# Substitutions in an antibody Fv against an Asp23/Gls24 family protein

The target is an Asp23/Gls24 family envelope stress response protein from a Chloroflexota bacterium.

Target sequence: MSEQLGTVTVAPDVIREIVRQTARAIPGVARMDTFQSPRVNRLLTARAATGIALDLDADLATIDLFIIAEPDAPMLSLGQTLQREIQRAVEDGLGMSVKQINVHIEDVADRFATTPE

Starting Fv, with each chain numbered sequentially from its first residue: VH: DVQLQESGPSLVKPSQTLSLTCSVTGDLVSRQQWSWIRKFPGNRLEYMGYVRKSGSPNYNPSLKSRISITRDTSKNQYYLDLNSVTTEDTATYYCANLVAGYWGQGTLVTVSA VL: DIVLTQSPATLSVTPGNSVSLSCRASQSVILLLHWYQQKSHESPRLLIKYASTLNSGIPSRFSGSGSGTDFTLSINSVETEDFGMYFCQQLHLDPYTFGGGTKLEIK

Co-folded model of the target and the binder:
């Protein structure tokens, strides 16, 4: 394991917010798949609150996104666009390295209703 | 602590190449992204480009035909070459890590005949 | 290019009072916005990173807020060492750009 010199760490909540807003800006993403149970408290994992799970090793990030897609979104190209744009935002804007970005399309939005976030 | 130090000529003639060196201490050049920024008379700041952790550069499109940013990991330095300079390239040049907010002290480069 | 418009261009304040400086982006930069202070003959000093995170070693009287296109740097109880130039900078879209600055001066 090599020692880091002069590392600037980014708070996990900043990383999640940048990833979340990057994802929500991409056409085909209806919303993040968050857990909205009254049983959730402050001990809840960040995945449940944001739809994003991070595994950080120094400045190396593994990122799991959990999203709800729009109806008729082309799922493969949506996933690839999410991976490309999130990698760019994290590597270029945050100065981190990305090990892996996994996109989980958990559901498709209902044309008749919008699920509250 | 991370420190950046610019070095190079303070006077360059028109049509020549402006070459600057940034020496980095307190971090490895290979572990971060490193930028060149310049400040014109009148206090306007311009991002020029950076070199990524991978070693690949990214350039401001306005300079892309004239700029080269490279690094030498064995010397822990990175470099700016700006070709075909004119008097409009007169500025204070900074090396910087824009993500972490580390800046060198800046070096004034004057382009004149 | 994303244009960052800072207002006001000059802000005169009596020490002890609080101020807010504005930076507006021509399109969303999400949270990828830094605030710098630059005094005469010095290099820029990073105050706030990613819109709202106070940089190490910066006094807690500085704070940042905003997202998307509208950002604010606040200085609570301005001190005499706070006078100088303040710039915002975006890191969202290439090329990265800087605002034109706000000069904070003693009233």
């Amino acid at each position: 394991m090599s020692e880091q010199l002069g590392t600037v760490t980014v708070a996990p909540d900043v990383i999640r917010e940048i990833v979340r807003q990057t994802a929500r800006a991409i056409p085909g993403v209806a919303r993040m798949d968050t857990f909205q149970s009254p049983r959730v408290n402050r001990l809840l994992t960040a995945r449940a609150a944001t739809g994003i799970a991070l595994d950080l090793d120094a400045d190396l990030a593994t990122i799991d996104l959990f999203i709800i897609a729009e109806p008729d979104a082309p799922m493969l190209s949506l996933g690839q666009t999410l991976q490309r744009e999130i990698q760019r935002a994290v590597e270029d804007g945050l100065g981190m390295s990305v090990k892996q970005i996994n996109v989980h399309i958990e559901d498709v939005a209902d044309r008749f209703a919008t699920t509250p976030e | 602590d991370v420190q950046l130090q610019e070095s190079g000529p303070s006077l360059v003639k028109p049509s020549q190449t402006l070459s600057l060196t940034c020496s980095v201490t307190g971090d490895l050049v290979s572990r971060q992204q490193w930028s060149w920024i310049r400040k014109f008379p009148g206090n306007r700041l311009e991002y020029m480009g950076y070199v990524r952790k991978s070693g690949s550069p990214n350039y401001n499109p306005s300079l892309k035909s004239r700029i080269s940013i490279t690094r030498d990991t064995s010397k822990n330095q990175y470099y700016l070459d700006l070709n075909s300079v004119t008097t409009e390239d007169t500025a204070t040049y900074y090396c910087a890590n824009l993500v972490a907010g580390y800046w060198g002290q800046g070096t004034l480069v004057t382009v004149s005949a | 290019d994303i244009v960052l418009t800072q207002s006001p261009a000059t802000l005169s304040v009596t020490p002890g009072n609080s101020v807010s400086l504005s930076c507006r982006a021509s399109q969303s930069v999400i949270l990828l916005l830094h605030w710098y202070q630059q005094k005469s003959h010095e290099s820029p000093r990073l105050l706030i990173k990613y819109a709202s995170t106070l940089n190490s070693g910066i006094p807690s009287r500085f704070s940042g807020s905003g997202s998307g296109t509208d950002f604010t740097l606040s200085i609570n109880s301005v001190e005499t060492e706070d006078f100088g130039m303040y710039f915002c900078q975006q890191l969202h879209l290439d090329p990265y750009t800087f605002g034109g600055g706000t000069k904070l001066e003693i009233k």

All structures and binding outcomes here are computed by a model, and none is measured.

1. What does light-chain H92D, in CDR-L3, do to the starting design? It is predicted to be strongly deleterious. Light-chain H92 makes a hydrogen bond through its backbone to target R88, but with aspartate there the model cannot place the Fv on the target with any certainty. An acid near an arginine may look attractive, yet a backbone bond does not mean that the side chain is positioned for a salt bridge. Without a reliable structure the cause stays open, and the starting design remains the incumbent, the best design so far.

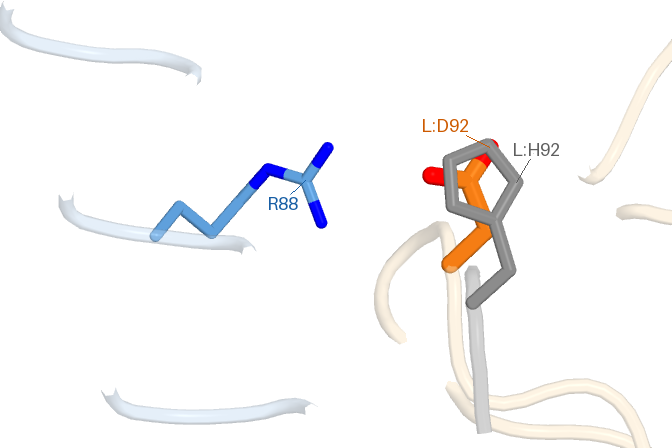
Light-chain H92D is shown beside target R88, with the old side chain in gray, the new one in orange and the target in blue. The close-ups each come from a single predicted structure, whose polar contacts are dashed; the text goes by what most predictions agree on, which may be fewer bonds.

2. How does the neighboring CDR-L3 substitution, light-chain L93I, fare? The prediction is neutral. The leucine only grazes target R88, and the isoleucine keeps no consistent contact with the target. Moving the branch point of a hydrophobic side chain probably matters little at so marginal a position. The incumbent keeps its leucine.

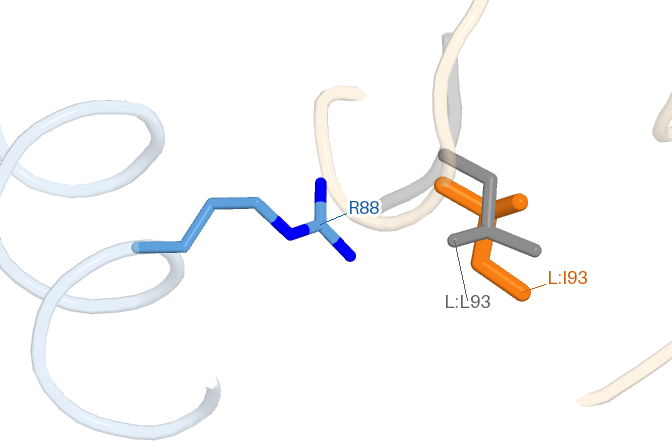
Light-chain L93I is shown with target R88.

3. What follows from light-chain Y96N, farther along CDR-L3? By the model, this variant is less likely to bind. The tyrosine forms a hydrogen bond to the backbone of target D92, whereas the shorter asparagine makes no lasting contact. The Fv also shifts on the target, and light-chain Y50 loses its contact with target V14. That wider movement suggests that the ring's bulk helps to seat the Fv, so the missing hydrogen bond need not be the cause. The substitution is dropped.

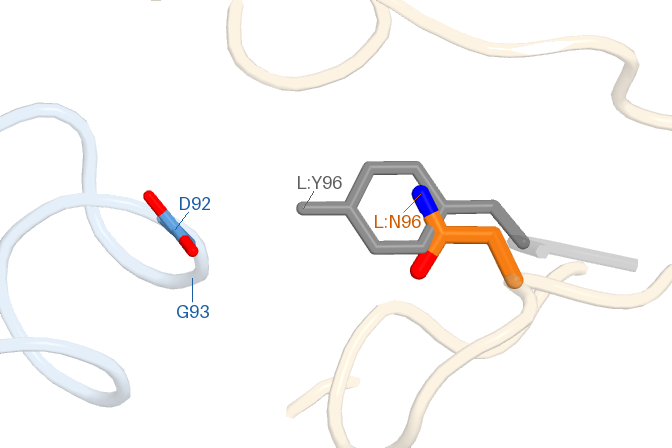
Light-chain Y96N is shown with target D92 and G93.

4. What happens with light-chain L31H/Y50S, which alters CDR-L1 and CDR-L2 together? The pair makes binding far less likely, by the model. In the incumbent, light-chain L31 rests against E17 and I18 on a target helix, while light-chain Y50 lies against target V14 and L94 and hydrogen bonds to the backbone of target G93. The variant has no dependable placement. Both substitutions put more polar side chains against a largely hydrophobic surface, a plausible cause, although this trial cannot divide the effect between them. Neither is kept.

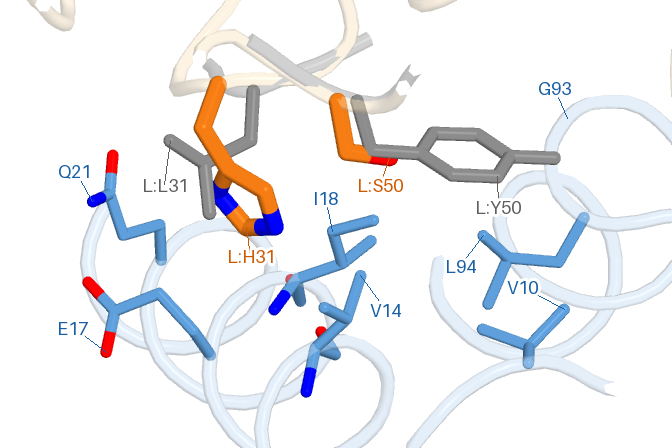
Light-chain L31H/Y50S is overlaid on the incumbent's pose, with target V10, V14, E17, I18, Q21, G93 and L94.

5. Does heavy-chain V99I, in CDR-H3, change the prediction? It leaves the Fv about as likely to bind as before. The valine sits against target L94 and G95, and the isoleucine keeps both contacts while also reaching target V8. The site appears to accept either branched hydrophobic residue, with no evident reward for the extra carbon. Valine stays in the incumbent.

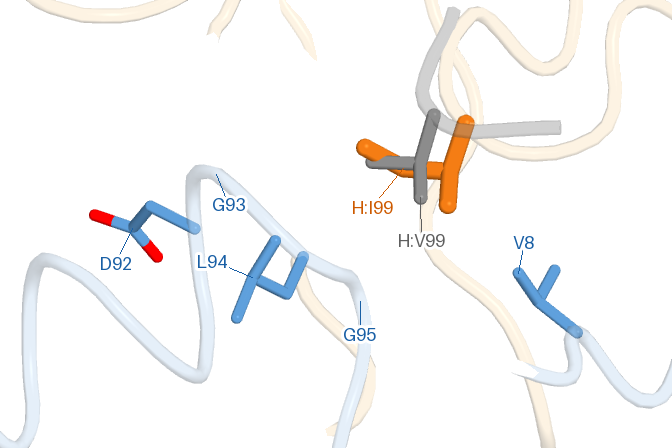
Heavy-chain V99I is shown with target V8, D92, G93, L94 and G95.

6. What is the effect of light-chain L91N, in CDR-L3? It is predicted to be beneficial. Where the leucine makes only glancing contact with target G93, the asparagine forms a hydrogen bond to that residue's backbone. Target G93 lies near the end of a helix, where backbone carbonyls often lack partners, and it has no side chain to obstruct an approach. A short amide plausibly suits such a spot better than a hydrocarbon does. This variant becomes the incumbent.

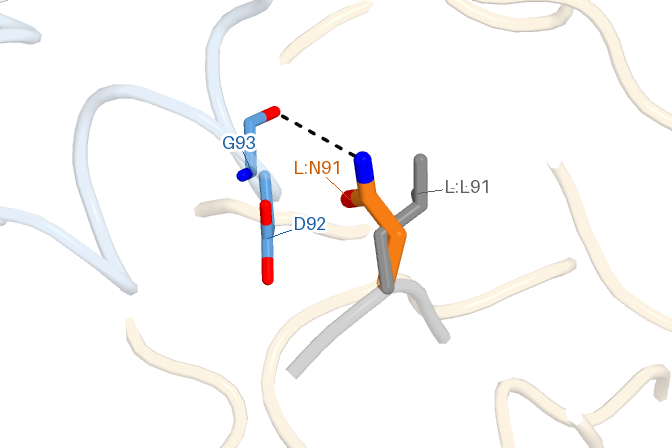
Light-chain L91N is shown with target D92 and G93.

7. How does the Fv respond to heavy-chain Y50W/light-chain L31D, in CDR-H2 and CDR-L1? The model rates the combination as strongly deleterious. Beforehand, heavy-chain Y50 both touches and hydrogen bonds to target D92, and light-chain L31 lies against target E17. Afterward, no trustworthy arrangement of the complex emerges. An aspartate beside target E17 could bring like charges together while removing hydrophobic surface, but this trial alone cannot separate that effect from the tryptophan's. The incumbent is unchanged.

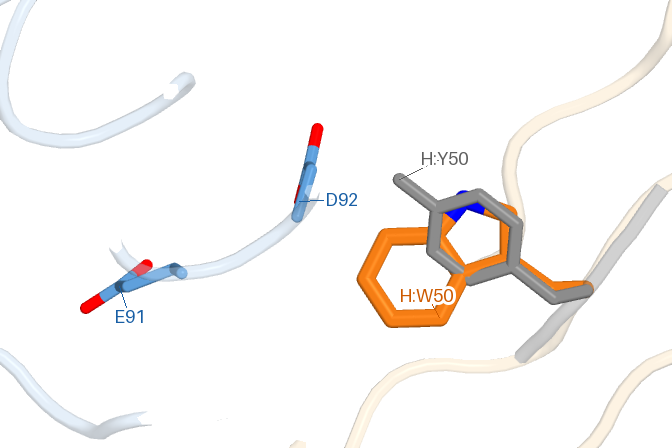
Heavy-chain Y50W is shown with target E91 and D92, with the variant overlaid on the incumbent's pose.

8. What comes of heavy-chain A100G, in CDR-H3? The substitution is predicted to be neutral. The alanine just brushes target V8, and the glycine has no persistent contact. Elsewhere, the hydrogen bond from light-chain Y96 to the backbone of target D92 disappears. Neither the methyl group nor that bond seems to contribute much in this setting, and the incumbent retains alanine.

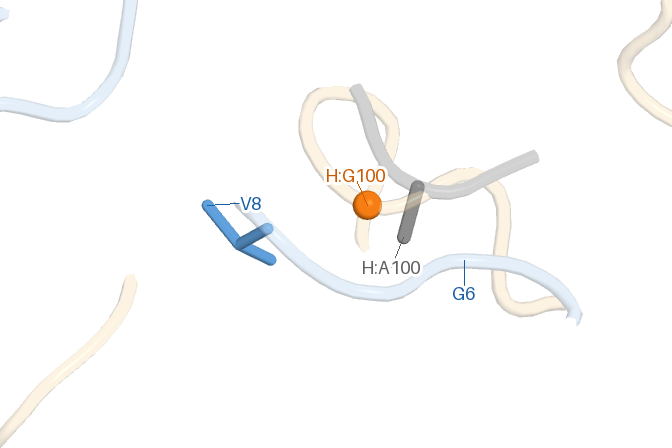
Heavy-chain A100G is shown with target G6 and V8.

9. Where does heavy-chain Y50W/Y102F, in CDR-H2 and CDR-H3, leave the design? It is more likely to bind, by the model. Heavy-chain W50 still lies against target D92 but gives up the tyrosine's hydrogen bond, and light-chain Y96 loses its bond to the same target residue's backbone. Heavy-chain F102 meets target L5, whereas the tyrosine it replaces has no stable contact. Added nonpolar contact may outweigh the lost bonds, though neither substitution can be credited alone. The tolerance for tryptophan here also points to light-chain L31D as the likelier problem in trial 7. Both heavy-chain substitutions enter the incumbent.

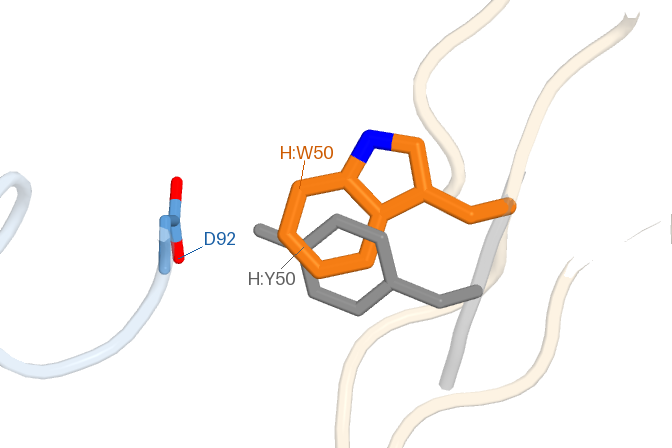
Heavy-chain Y50W is shown with target D92.

10. What does light-chain L32R do in CDR-L1? Its predicted effect is deleterious. The leucine contacts both I18 and G93 of the target, spanning two helices, while the arginine holds on to target I18 alone. Arginine's aliphatic stem can stand in for part of a leucine, but its charged tip is probably a poor match for this mostly nonpolar patch. The incumbent stands.

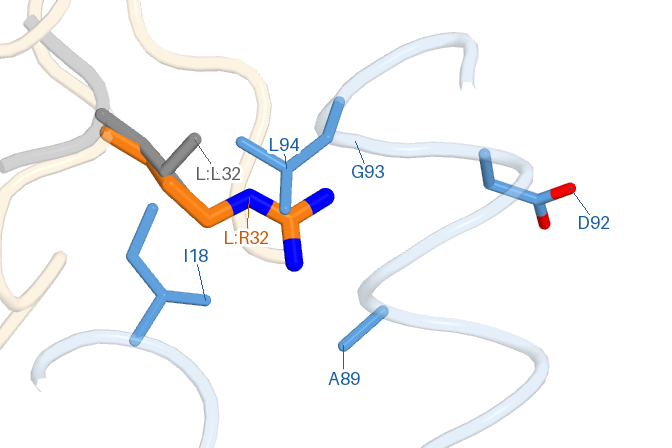
Light-chain L32R is shown with target I18, A89, D92, G93 and L94.

11. How does heavy-chain L28S, in CDR-H1, compare with the incumbent? The model finds the two about equally likely to bind. Neither leucine nor serine has a sustained contact with the target, which probably explains why a marked change in size and polarity has so little effect. The substitution is not carried forward.

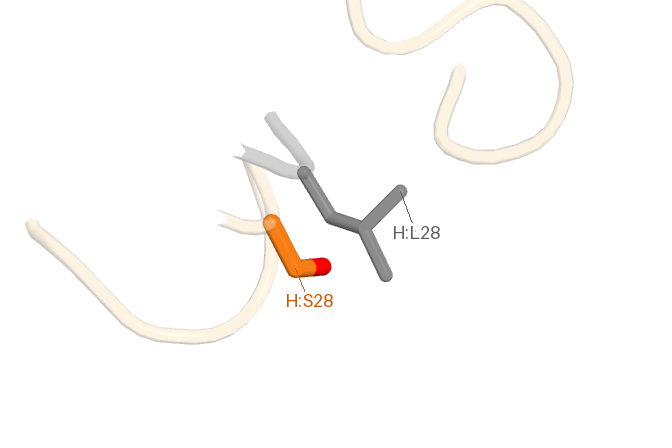
Heavy-chain L28S is shown with no target residue near enough to draw.

12. What happens when CDR-H2 changes again, through heavy-chain W50F? The predicted result is neutral. Phenylalanine leans on target D92 just as tryptophan does. Since its side chain cannot make a conventional hydrogen bond, an aromatic surface seems sufficient here, and the second ring appears to add little. The incumbent keeps tryptophan.

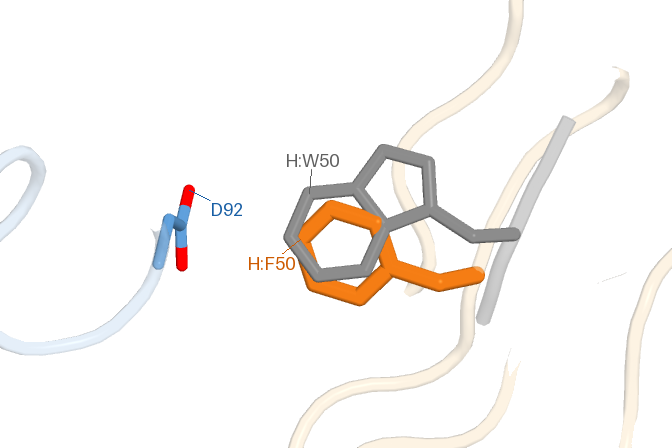
Heavy-chain W50F is shown with target D92.

13. What does the model make of light-chain L32F, in CDR-L1? It predicts a beneficial effect. The phenylalanine preserves the leucine's contacts with target I18 and G93 and adds target A89. Nearby, light-chain K49 in the framework gains a hydrogen bond to the backbone of target T9, and light-chain Y50 gains packing against target G93. The flat ring plausibly fills the space between the two helices more fully and helps its neighbors settle. This variant takes over as the incumbent.

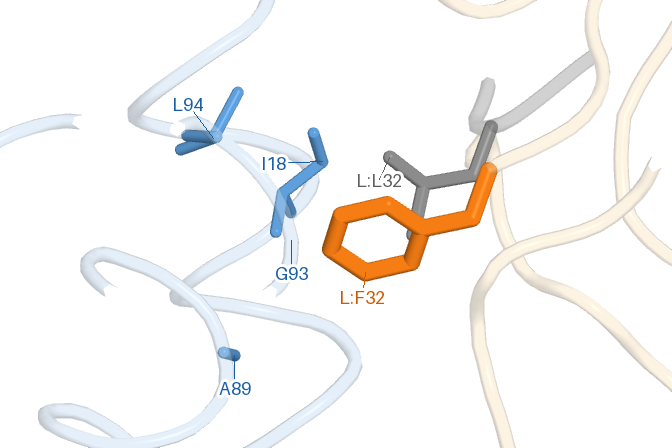
Light-chain L32F is shown with target I18, A89, G93 and L94.

14. How does heavy-chain G26T/light-chain Y50N, in CDR-H1 and CDR-L2, turn out? Binding becomes less likely, by the model. Heavy-chain position 26 has no regular target contact with either residue. Light-chain Y50, however, lies against target V10, I18, G93 and L94 and hydrogen bonds to the G93 backbone, while the asparagine touches only target V14. Light-chain F32 picks up target L94, but light-chain K49 loses its bond to target T9. Removal of the tyrosine is the likelier cause, although the paired trial does not isolate it. Both substitutions are set aside.

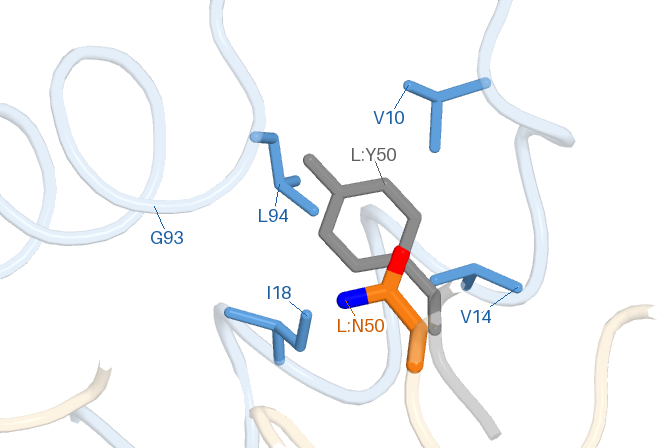
Light-chain Y50N is shown with target V10, V14, I18, G93 and L94.

15. What does light-chain Y50A do as a single substitution? It is predicted to be deleterious. The tyrosine's broad packing and its bond to the backbone of target G93 give way to a faint contact with target V14, and the bond from light-chain K49 to target T9 is again lost. This trial isolates the position and supports the reading of trial 14: small side chains apparently cannot cover this patch. It does not distinguish the ring's contribution from the hydroxyl's. Tyrosine remains in the incumbent.

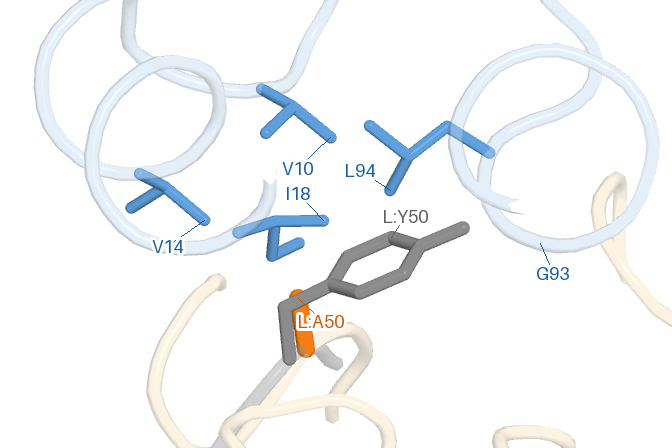
Light-chain Y50A is shown with target V10, V14, I18, G93 and L94.

16. What results from light-chain F32W, in CDR-L1? The Fv is far less likely to bind, by the model. The tryptophan keeps the phenylalanine's contacts with target I18, A89 and G93 and even adds target L94. However, two hydrogen bonds from CDR-L3 vanish: light-chain N91 to the backbone of target G93, and the light-chain H92 backbone to target R88. The larger ring may crowd that loop out of position, so that a local gain in contact costs more elsewhere. Phenylalanine is retained.

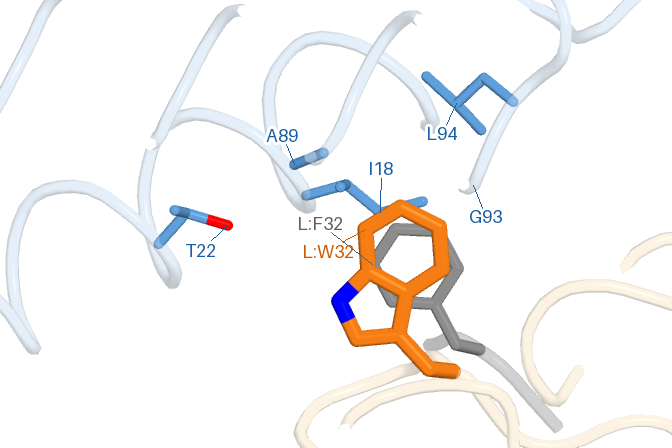
Light-chain F32W is shown with target I18, T22, A89, G93 and L94.

The best design overall is the incumbent from trial 13, which carries heavy-chain Y50W/Y102F and light-chain L32F/L91N. By the model, it is far more likely to bind than the starting Fv, and its interface is predicted with confidence.

Final sequence: VH: DVQLQESGPSLVKPSQTLSLTCSVTGDLVSRQQWSWIRKFPGNRLEYMGWVRKSGSPNYNPSLKSRISITRDTSKNQYYLDLNSVTTEDTATYYCANLVAGFWGQGTLVTVSA VL: DIVLTQSPATLSVTPGNSVSLSCRASQSVILFLHWYQQKSHESPRLLIKYASTLNSGIPSRFSGSGSGTDFTLSINSVETEDFGMYFCQQNHLDPYTFGGGTKLEIK

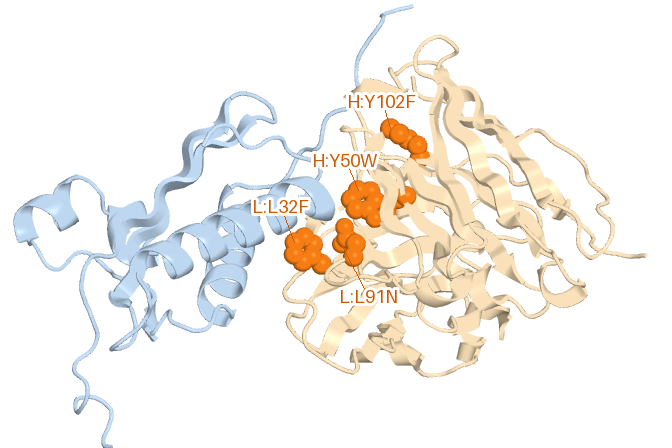
The whole final complex is shown with the target in pale blue, the binder in pale orange and the side chains that differ from the start as orange spheres.

The predictions favor a binder that covers the target's hydrophobic surface around V10, I18, A89 and L94 while offering hydrogen bonds to the target backbone from E91 to G95. On the light chain, that means phenylalanine at 32, tyrosine at 50 and the short amide of asparagine at 91. The model also favors keeping light-chain H92 and Y96 and, on the less direct evidence of paired substitutions, hydrophobic light-chain L31 against target E17 and I18.

On the heavy chain, the predictions accept valine or isoleucine at 99, against target L94 and G95, and favor tryptophan or phenylalanine at 50 in combination with phenylalanine at 102. In the final model, heavy-chain R52 forms a salt bridge with target D92, heavy-chain Q33 bonds to the backbone of target E91 and D92, and heavy-chain K53 bonds to the backbone of target G95, although no trial tests these three. The substitutions tried at heavy-chain 28 and 100 and light-chain 93 make little predicted difference.

The predictions disfavor small replacements for the light-chain tyrosines at 50 and 96, aspartate at light-chain 92 and probably at 31, and arginine or tryptophan at light-chain 32. At that last position they favor a nonpolar ring large enough to span the two target helices, yet small enough to leave the neighboring hydrogen bonds intact.